# Nanobody variants against 3-hydroxyanthranilate 3,4-dioxygenase

The target is 3-hydroxyanthranilate 3,4-dioxygenase: MLPAPLNLQAWIEEHRHLLKPPVGNKCIYDGDFIVMVVGGPNARTDFHWDEGPEWFYQLEGEMVLRVQEHPHGGPGAVRDIPIRAGEIFLLPPRVPHSPQRLPGSVGLVVERRRQAHEDDGLLWYCERCNHKLYEEFFHLRDIEQDFPPVFDRFYGSEERRTCKHCGHLNPRPARYDPQPDSLADIT

The starting nanobody, numbered sequentially like the target, is: EVQLVESGGGLVQPGGSLRLSCAASGFSLSSIPWIGWVRRAPGKGEELVARIHPKEGITSYADSVKGRFTISADISKNTAYLQMNSLRVEDTAVYYCAKMHFSYFDIMPTLDYWGQGTLVTVSS

In silico complex, binder last:
């Protein structure tokens, strides 16, 4: 039996309280296509790389998709692509990208399922000179298990956060360490 | 359901050692990205002291305890540990074991659940 069509606007209104930190997103279809509704704001500075394309549709408000047009980084490699309400964008495979989502924004992200031979990547670039700081590529089986060790290896190392080109020590995001408010609200 | 039971707290002199334990039930340590220890000192907020990715063994420590505390996990016993050496008066706090999760688009550790805590008092 086929499911009924989902009224996306009604779904968004029902789940709007989840489309912001700490949850931020909800997967509404998880099959050969992965369909996520994503809110804002976010505080990510990592760049993600995957072998499949990613489709963006901004439903409410605005986001900026930051991309590295030259994967090695450096001055002039970063391009900011604004995606406004009503706009769509198809990101080609293997482009390092970092979504910057504004408060109150709501978007749709569609990805395809990873194949067994495909890798994901996480990359960081210096906030001052955009020199690449660190990268890891791995076969993504489970985000809950596979992403956190990579983040810990990067953010837990002052050496890796220190730019070899300009000497700048890139900070850890404030949310990387739990805040008193987040401890009090989790029950 | 999910439970975290801390033990091993007590009174110890400065320079001493204690080992805290956190017995987890209702989930497997191998299925979560992080388990860790949060402390609350009198009149102070919460501080994440240490966390570990149980499956990979990768650890993270607050600067205040680095070199003195060691976190570990034994997946077969579903238990996390905090070995506290060279204890100082400022380490006096209630220590809570905490289960943490990872959000795909937020990527930051967020506390799911924490136990009732165990008191560590460091004084002469």
């Amino acid at each position: 039996m086929l499911p009924a069509p989902l009224n996306l606007q009604a779904w968004i209104e029902e789940h709007r309280h989840l489309l912001k930190p700490p949850v931020g997103n909800k997967c509404i279809y998880d099959g050969d296509f992965i369909v996520m509704v994503v809110g804002g704001p976010n505080a990510r500075t990592d760049f993600h790389w995957d072998e499949g394309p990613e489709w963006f549709y901004q439903l409410e408000g605005e986001m900026v998709l930051r991309v590295q047009e030259h994967p090695h980084g450096g001055p002039g490699a970063v391009r900011d692509i604004p995606i406004r309400a009503g706009e769509i964008f198809l990101l080609p495979p293997r482009v390092p990208h970092s979504p910057q989502r504004l408060p109150g924004s709501v978007g749709l992200v569609v990805e395809r399922r990873r194949q067994a031979h495909e890798d994901d990547g996480l990359l960081w670039y210096c906030e001052r000179c955009n020199h690449k700081l660190y990268e890891e590529f791995f076969h993504l089986r489970d985000i809950e298990q596979d992403f956190p060790p990579v983040f810990d290896r990067f953010y837990g190392s002052e050496e890796r956060r220190t730019c070899k080109h300009c000497g700048h020590l890139n900070p850890r995001p404030a949310r990387y360490d739990p805040q008193p408010d987040s401890l009090a609200d989790i029950t | 359901e999910v439970q975290l039971v801390e033990s091993g707290g007590g009174l110890v002199q400065p320079g001493g050692s204690l080992r805290l334990s956190c017995a987890a039930s209702g989930f497997s340590l191998s299925s979560i990205p992080w388990i860790g220890w949060v402390r609350r000192a009198p009149g102070k907020g919460e501080e994440l002291v240490a966390r570990i990715h149980p499956k990979e063994g990768i650890t993270s420590y607050a600067d205040s305890v680095k070199g003195r505390f060691t976190i570990s996990a034994d997946i077969s016993k579903n238990t996390a540990y905090l070995q506290m050496n060279s204890l100082r008066v400022e380490d006096t706090a209630v220590y809570y074991c905490a289960k943490m999760h990872f959000s795909y688009f937020d990527i930051m550790p967020t506390l799911d659940y924490w136990g009732q805590g165990t008191l560590v008092t460091v004084s002469s």

All structures here are models of the target with its binder, and all binding outcomes are predictions drawn from them, not measurements.

## 1. W34Y

Replacing W34 in CDR1 with tyrosine is predicted to be helpful. Both rings rest against target P148 and D152 and hydrogen bond to D152, so the local contacts do not explain the gain. Elsewhere, binder F105 picks up contact with target G39. This variant becomes the parent sequence, the best design so far and the basis for the next comparison.

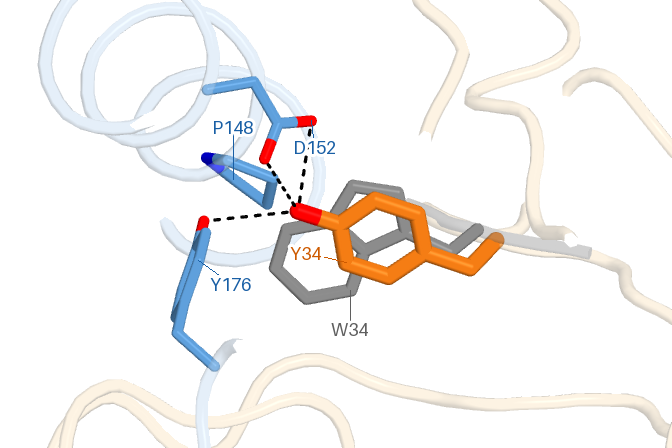
W34Y beside target P148, D152 and Y176, with the old side chain gray, the new one orange and target residues blue. The close-ups each come from a single predicted structure, whose polar contacts are dashed; only those that persist from model to model count as bonds in the text.

## 2. P33H

The calculation strongly disfavors P33H in CDR1. Proline lies against target P148, whereas the histidine variant cannot be placed on the target with confidence. A compact, rigid residue may be needed to shape this loop. The parent sequence keeps P33.

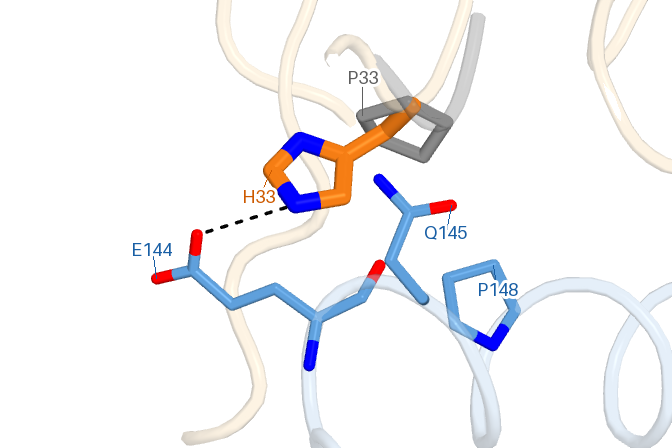
P33H with target E144, Q145 and P148.

## 3. Y34R

Y34R in CDR1 is predicted to be very harmful. Tyrosine contacts target P148 and hydrogen bonds to D152, but arginine yields no reliable model of the complex. Although arginine could in principle pair with that aspartate, positive charge seems a poor substitute for the ring. Y34 stays.

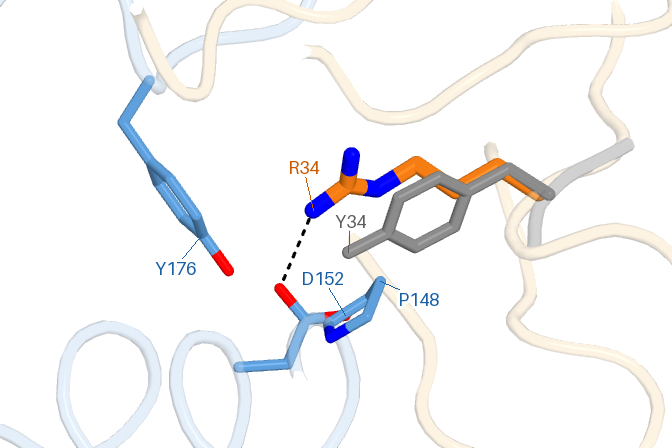
Y34R with target P148, D152 and Y176.

## 4. M108D

The CDR3 replacement M108D is disfavored. Aspartate touches target R175 as methionine does, but forms no salt bridge with it, and binder D106 loses its own bridge to that arginine. A second acid so near D106 may unsettle the loop. The parent sequence retains methionine.

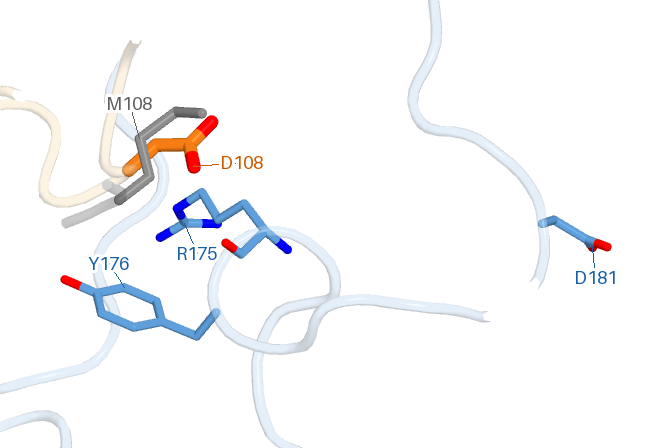
M108D near target R175, Y176 and D181.

## 5. S30V

S30V in CDR1 is predicted to be harmless, with no clear benefit. Serine only grazes target Q145, while valine hydrogen bonds to it through the binder's backbone, and binder E56 gains a salt bridge with target R153. Extra contacts in a model need not improve the prediction. The replacement is not carried forward.

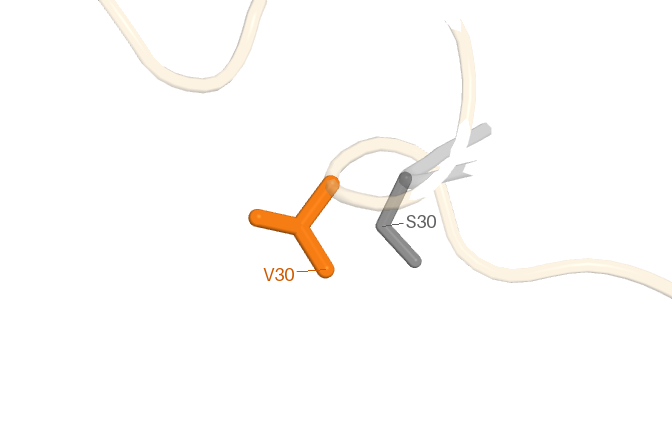
S30V, with no target residue near enough to be drawn.

## 6. S31H

The calculation is essentially indifferent to S31H in CDR1. Both residues hydrogen bond to target Q145 through their backbone, which probably explains why the side chain can change with so little effect. The parent sequence is unchanged.

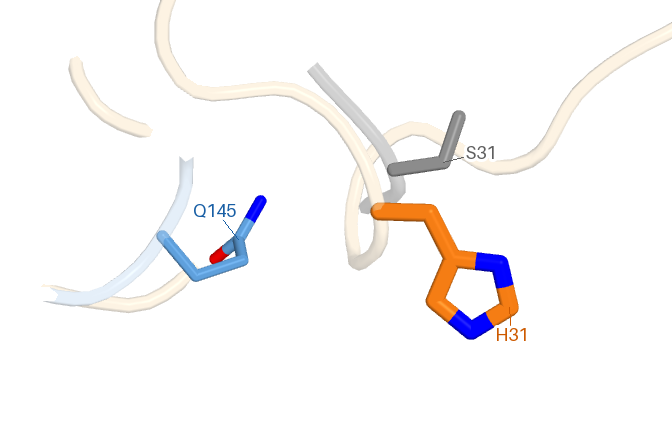
S31H beside target Q145.

## 7. P109I and L111I

Together, P109I and L111I in CDR3 are favored. I109 keeps proline's contact with target Y176 and also reaches P178, while I111 has no stable contact where leucine met target L183 and I186. Binder Y104 gains a hydrogen bond to target D46 and contact with F151, and binder F102 leaves target F147.

The longer nonpolar reach at 109 is a plausible contributor, but neither replacement is tested alone. Both enter the parent sequence.

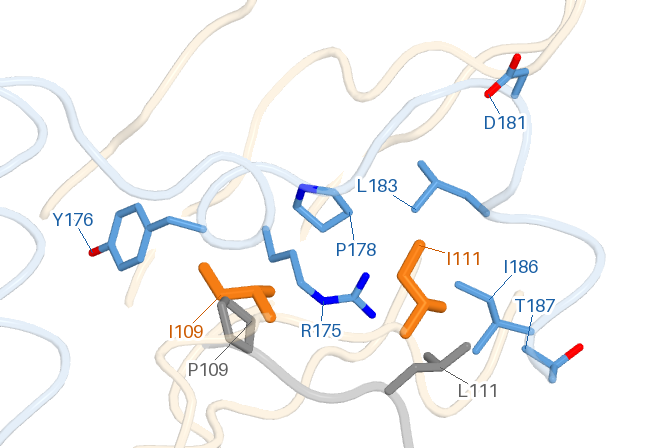
P109I and L111I with target residues including Y176, P178, L183 and I186.

## 8. Y34V

Y34V in CDR1 is strongly disfavored. Valine holds neither tyrosine's contacts with target P148 and D152 nor its hydrogen bond, and neighboring binder P33 also loses target P148. A short nonpolar side chain apparently cannot span this gap. Tyrosine is retained.

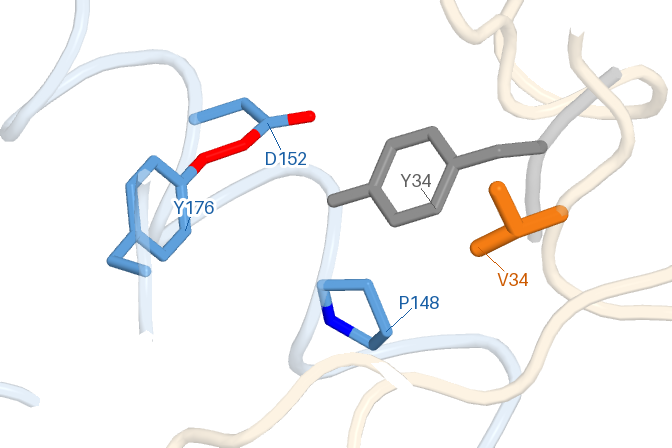
Y34V with target P148, D152 and Y176.

## 9. I32Y and Y34P

Combining I32Y and Y34P in CDR1 is predicted to do considerable harm. Position 32 only brushes target Q145 before and after, while P34 gives up tyrosine's hold on target P148 and D152. Binder P33 and Y104 lose contacts too. Removing Y34 is a likely cause, given the other variants there, but I32Y may share the blame. Neither is kept.

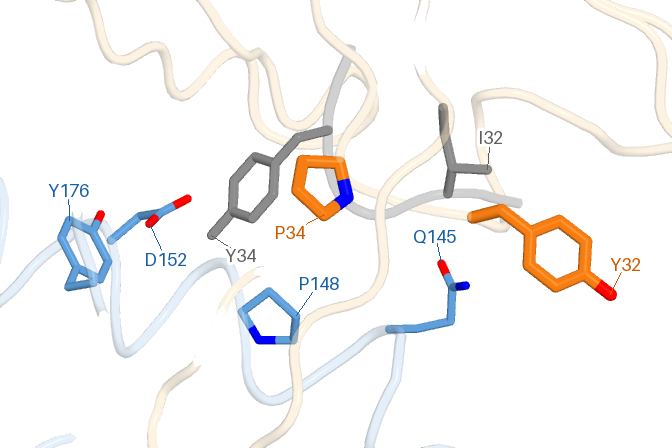
I32Y and Y34P with target Q145, P148, D152 and Y176.

## 10. D106S

The calculation favors D106S in CDR3. In the current parent sequence, D106 no longer bridges to target R175 and only skims P21, P22 and A43. Serine hydrogen bonds to the backbone of target P22, and binder I109 gains a backbone-to-backbone hydrogen bond with target Y176. A small neutral hydroxyl probably suits this proline-rich loop better than an unpaired charge. S106 joins the parent sequence.

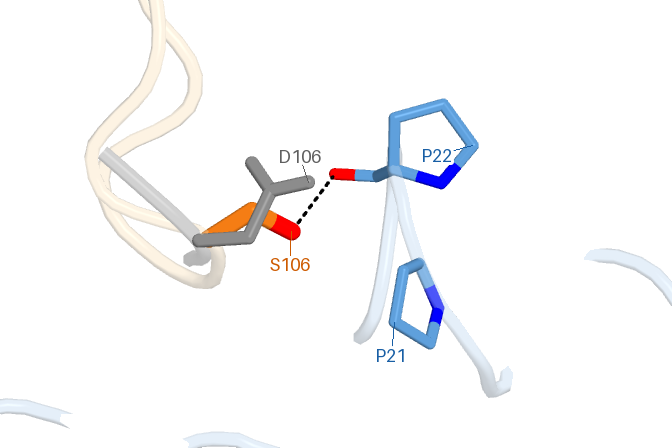
D106S beside target P21 and P22.

## 11. F102N

F102N in CDR3 is predicted to be highly harmful. Phenylalanine nestles among target P148, F151 and Y176, whereas asparagine makes only glancing contacts. The smaller, polar amide likely leaves this hydrophobic patch poorly filled. F102 remains.

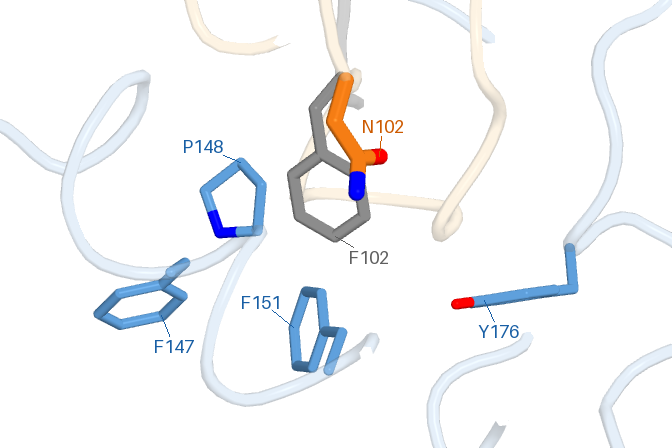
F102N among target F147, P148, F151 and Y176.

## 12. F105L

The replacement F105L in CDR3 is disfavored. The phenyl ring spreads across target P21, V23, G24, V38, G39, P41 and N42, while leucine meets only G24 and N25. Binder S106 also loses its hydrogen bond to target P22. This variant alone cannot show which loss matters, and it is set aside.

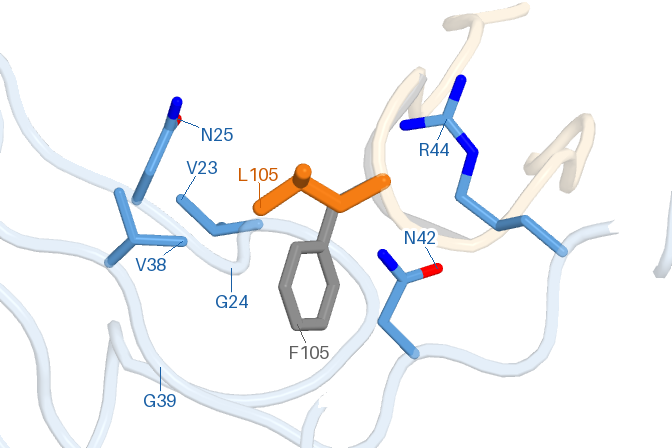
F105L with target residues including V23, G24, N25, V38 and N42.

## 13. F102Y and I107Y

The CDR3 pair F102Y and I107Y is heavily disfavored. Y102 keeps target P148 and F151 but loses Y176. Y107 also loses Y176, while reaching target P173 and R175 and hydrogen bonding to T45 and D46. Binder R51 loses its salt bridge with target D177.

Added bulk and polarity may displace the target loop around Y176, though the effects of the two replacements cannot be separated. Both are dropped.

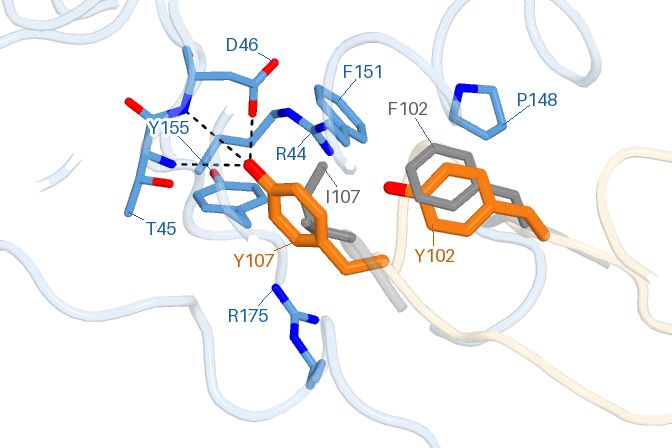
F102Y and I107Y with target residues including R44, D46, P148, F151 and R175.

## 14. Y104S

Y104S in CDR3 is predicted to be harmful. Tyrosine lies against target R44, F147 and F151 and hydrogen bonds to R44 and D46. Serine touches target I143 and bonds to R44 through its own backbone, but seems too short to serve both the aromatic and the polar neighbors. The parent sequence keeps Y104.

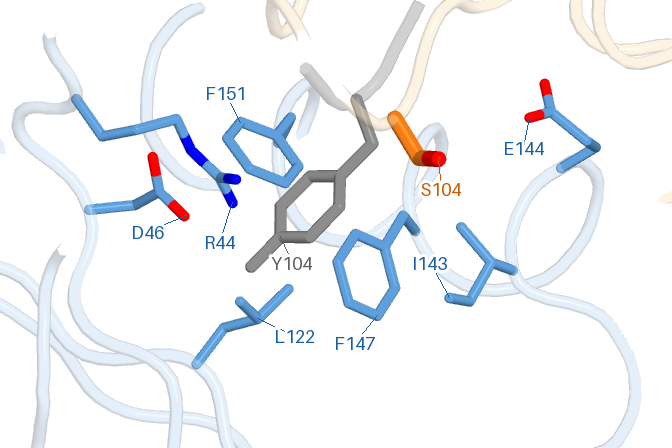
Y104S with target residues including R44, D46, I143, F147 and F151.

## 15. I109V

Shortening I109 in CDR3 to valine is disfavored. Contact with target Y176 and P178 survives, but the backbone hydrogen bond moves from Y176 to R175, and binder I107 loses target Y176. Isoleucine's extra carbon may help keep the two loops aligned, so its removal could matter beyond one position. I109 stays.

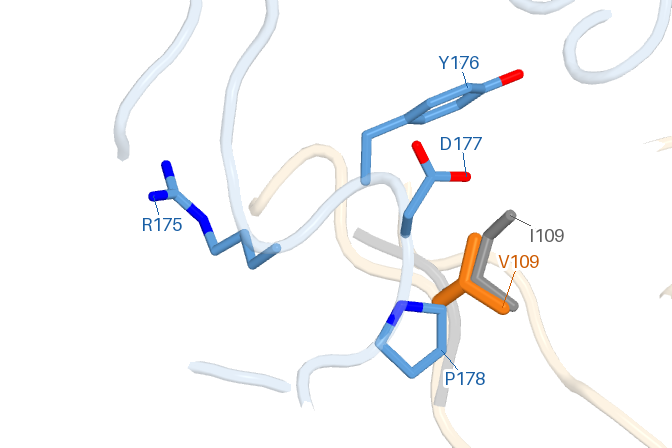
I109V along target R175, Y176, D177 and P178.

## 16. F105A

F105A in CDR3 is predicted to be harmless, leaving the outcome about the same. Like leucine, alanine trades the ring's broad footprint for target G24 and N25, so lost ring contacts alone cannot explain F105L. Here binder S106 keeps its bond to target P22 and S103 gains one to the backbone of target V23, suggesting that alanine lets the loop settle where leucine does not. The parent sequence retains F105.

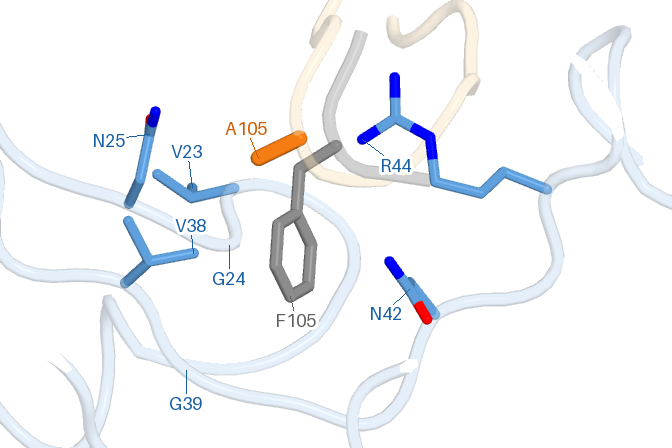
F105A with target residues including V23, G24, N25, V38 and N42.

## 17. I107Q

The calculation disfavors I107Q in CDR3. Glutamine still touches target R44 and F151 and adds a hydrogen bond to D46, but loses isoleucine's contact with Y176. As with tyrosine here, new polar bonding may not repay the lost nonpolar fit. I107 is retained.

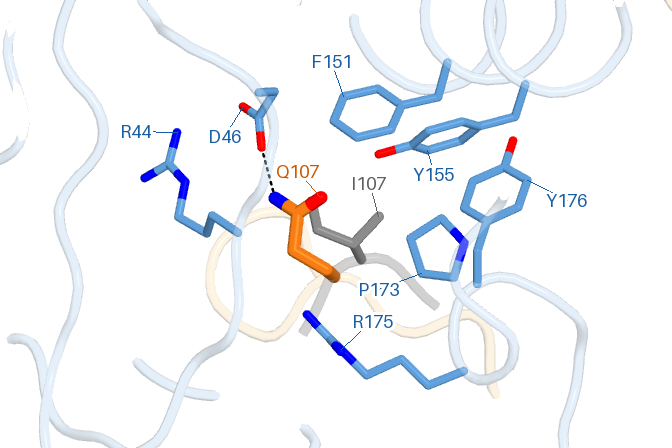
I107Q with target residues including R44, D46, F151 and Y176.

## What the predictions favor

The best design is variant 10, which carries W34Y, D106S, P109I and L111I and is strongly favored over the start, with a confidently modeled interface: EVQLVESGGGLVQPGGSLRLSCAASGFSLSSIPYIGWVRRAPGKGEELVARIHPKEGITSYADSVKGRFTISADISKNTAYLQMNSLRVEDTAVYYCAKMHFSYFSIMITIDYWGQGTLVTVSS

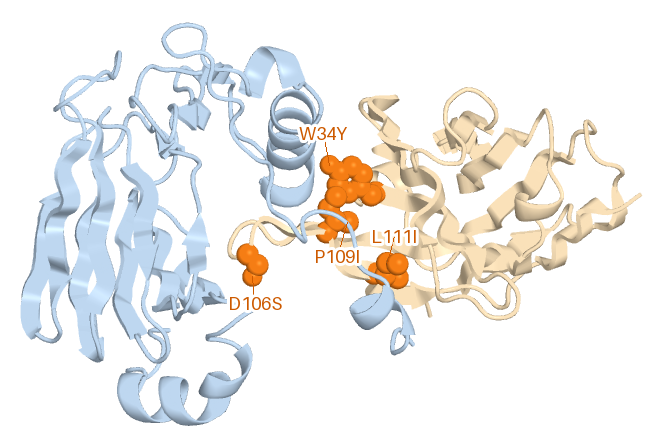
The final complex, with the target pale blue, the binder pale orange and side chains that differ from the start as orange spheres.

Against the target helix bearing P148, F151 and D152, the predictions favor rings on the binder: proline at 33, a hydrogen-bonding aromatic at 34 (tyrosine over tryptophan) and phenylalanine at 102. Tyrosine at binder position 104 links this surface to target R44 and D46. Beside target Y176, isoleucine is the preferred residue of those tried at binder positions 107 and 109, and near target P22, serine is preferred to aspartate at 106.

Binder positions 30 and 31 tolerate the replacements tried, and 105 accepts alanine, though not leucine. The calculation argues against removing the aromatic rings at 34, 102 or 104, putting histidine at 33 or an acid at 108, and trading nonpolar fit at 107 for extra hydrogen bonds.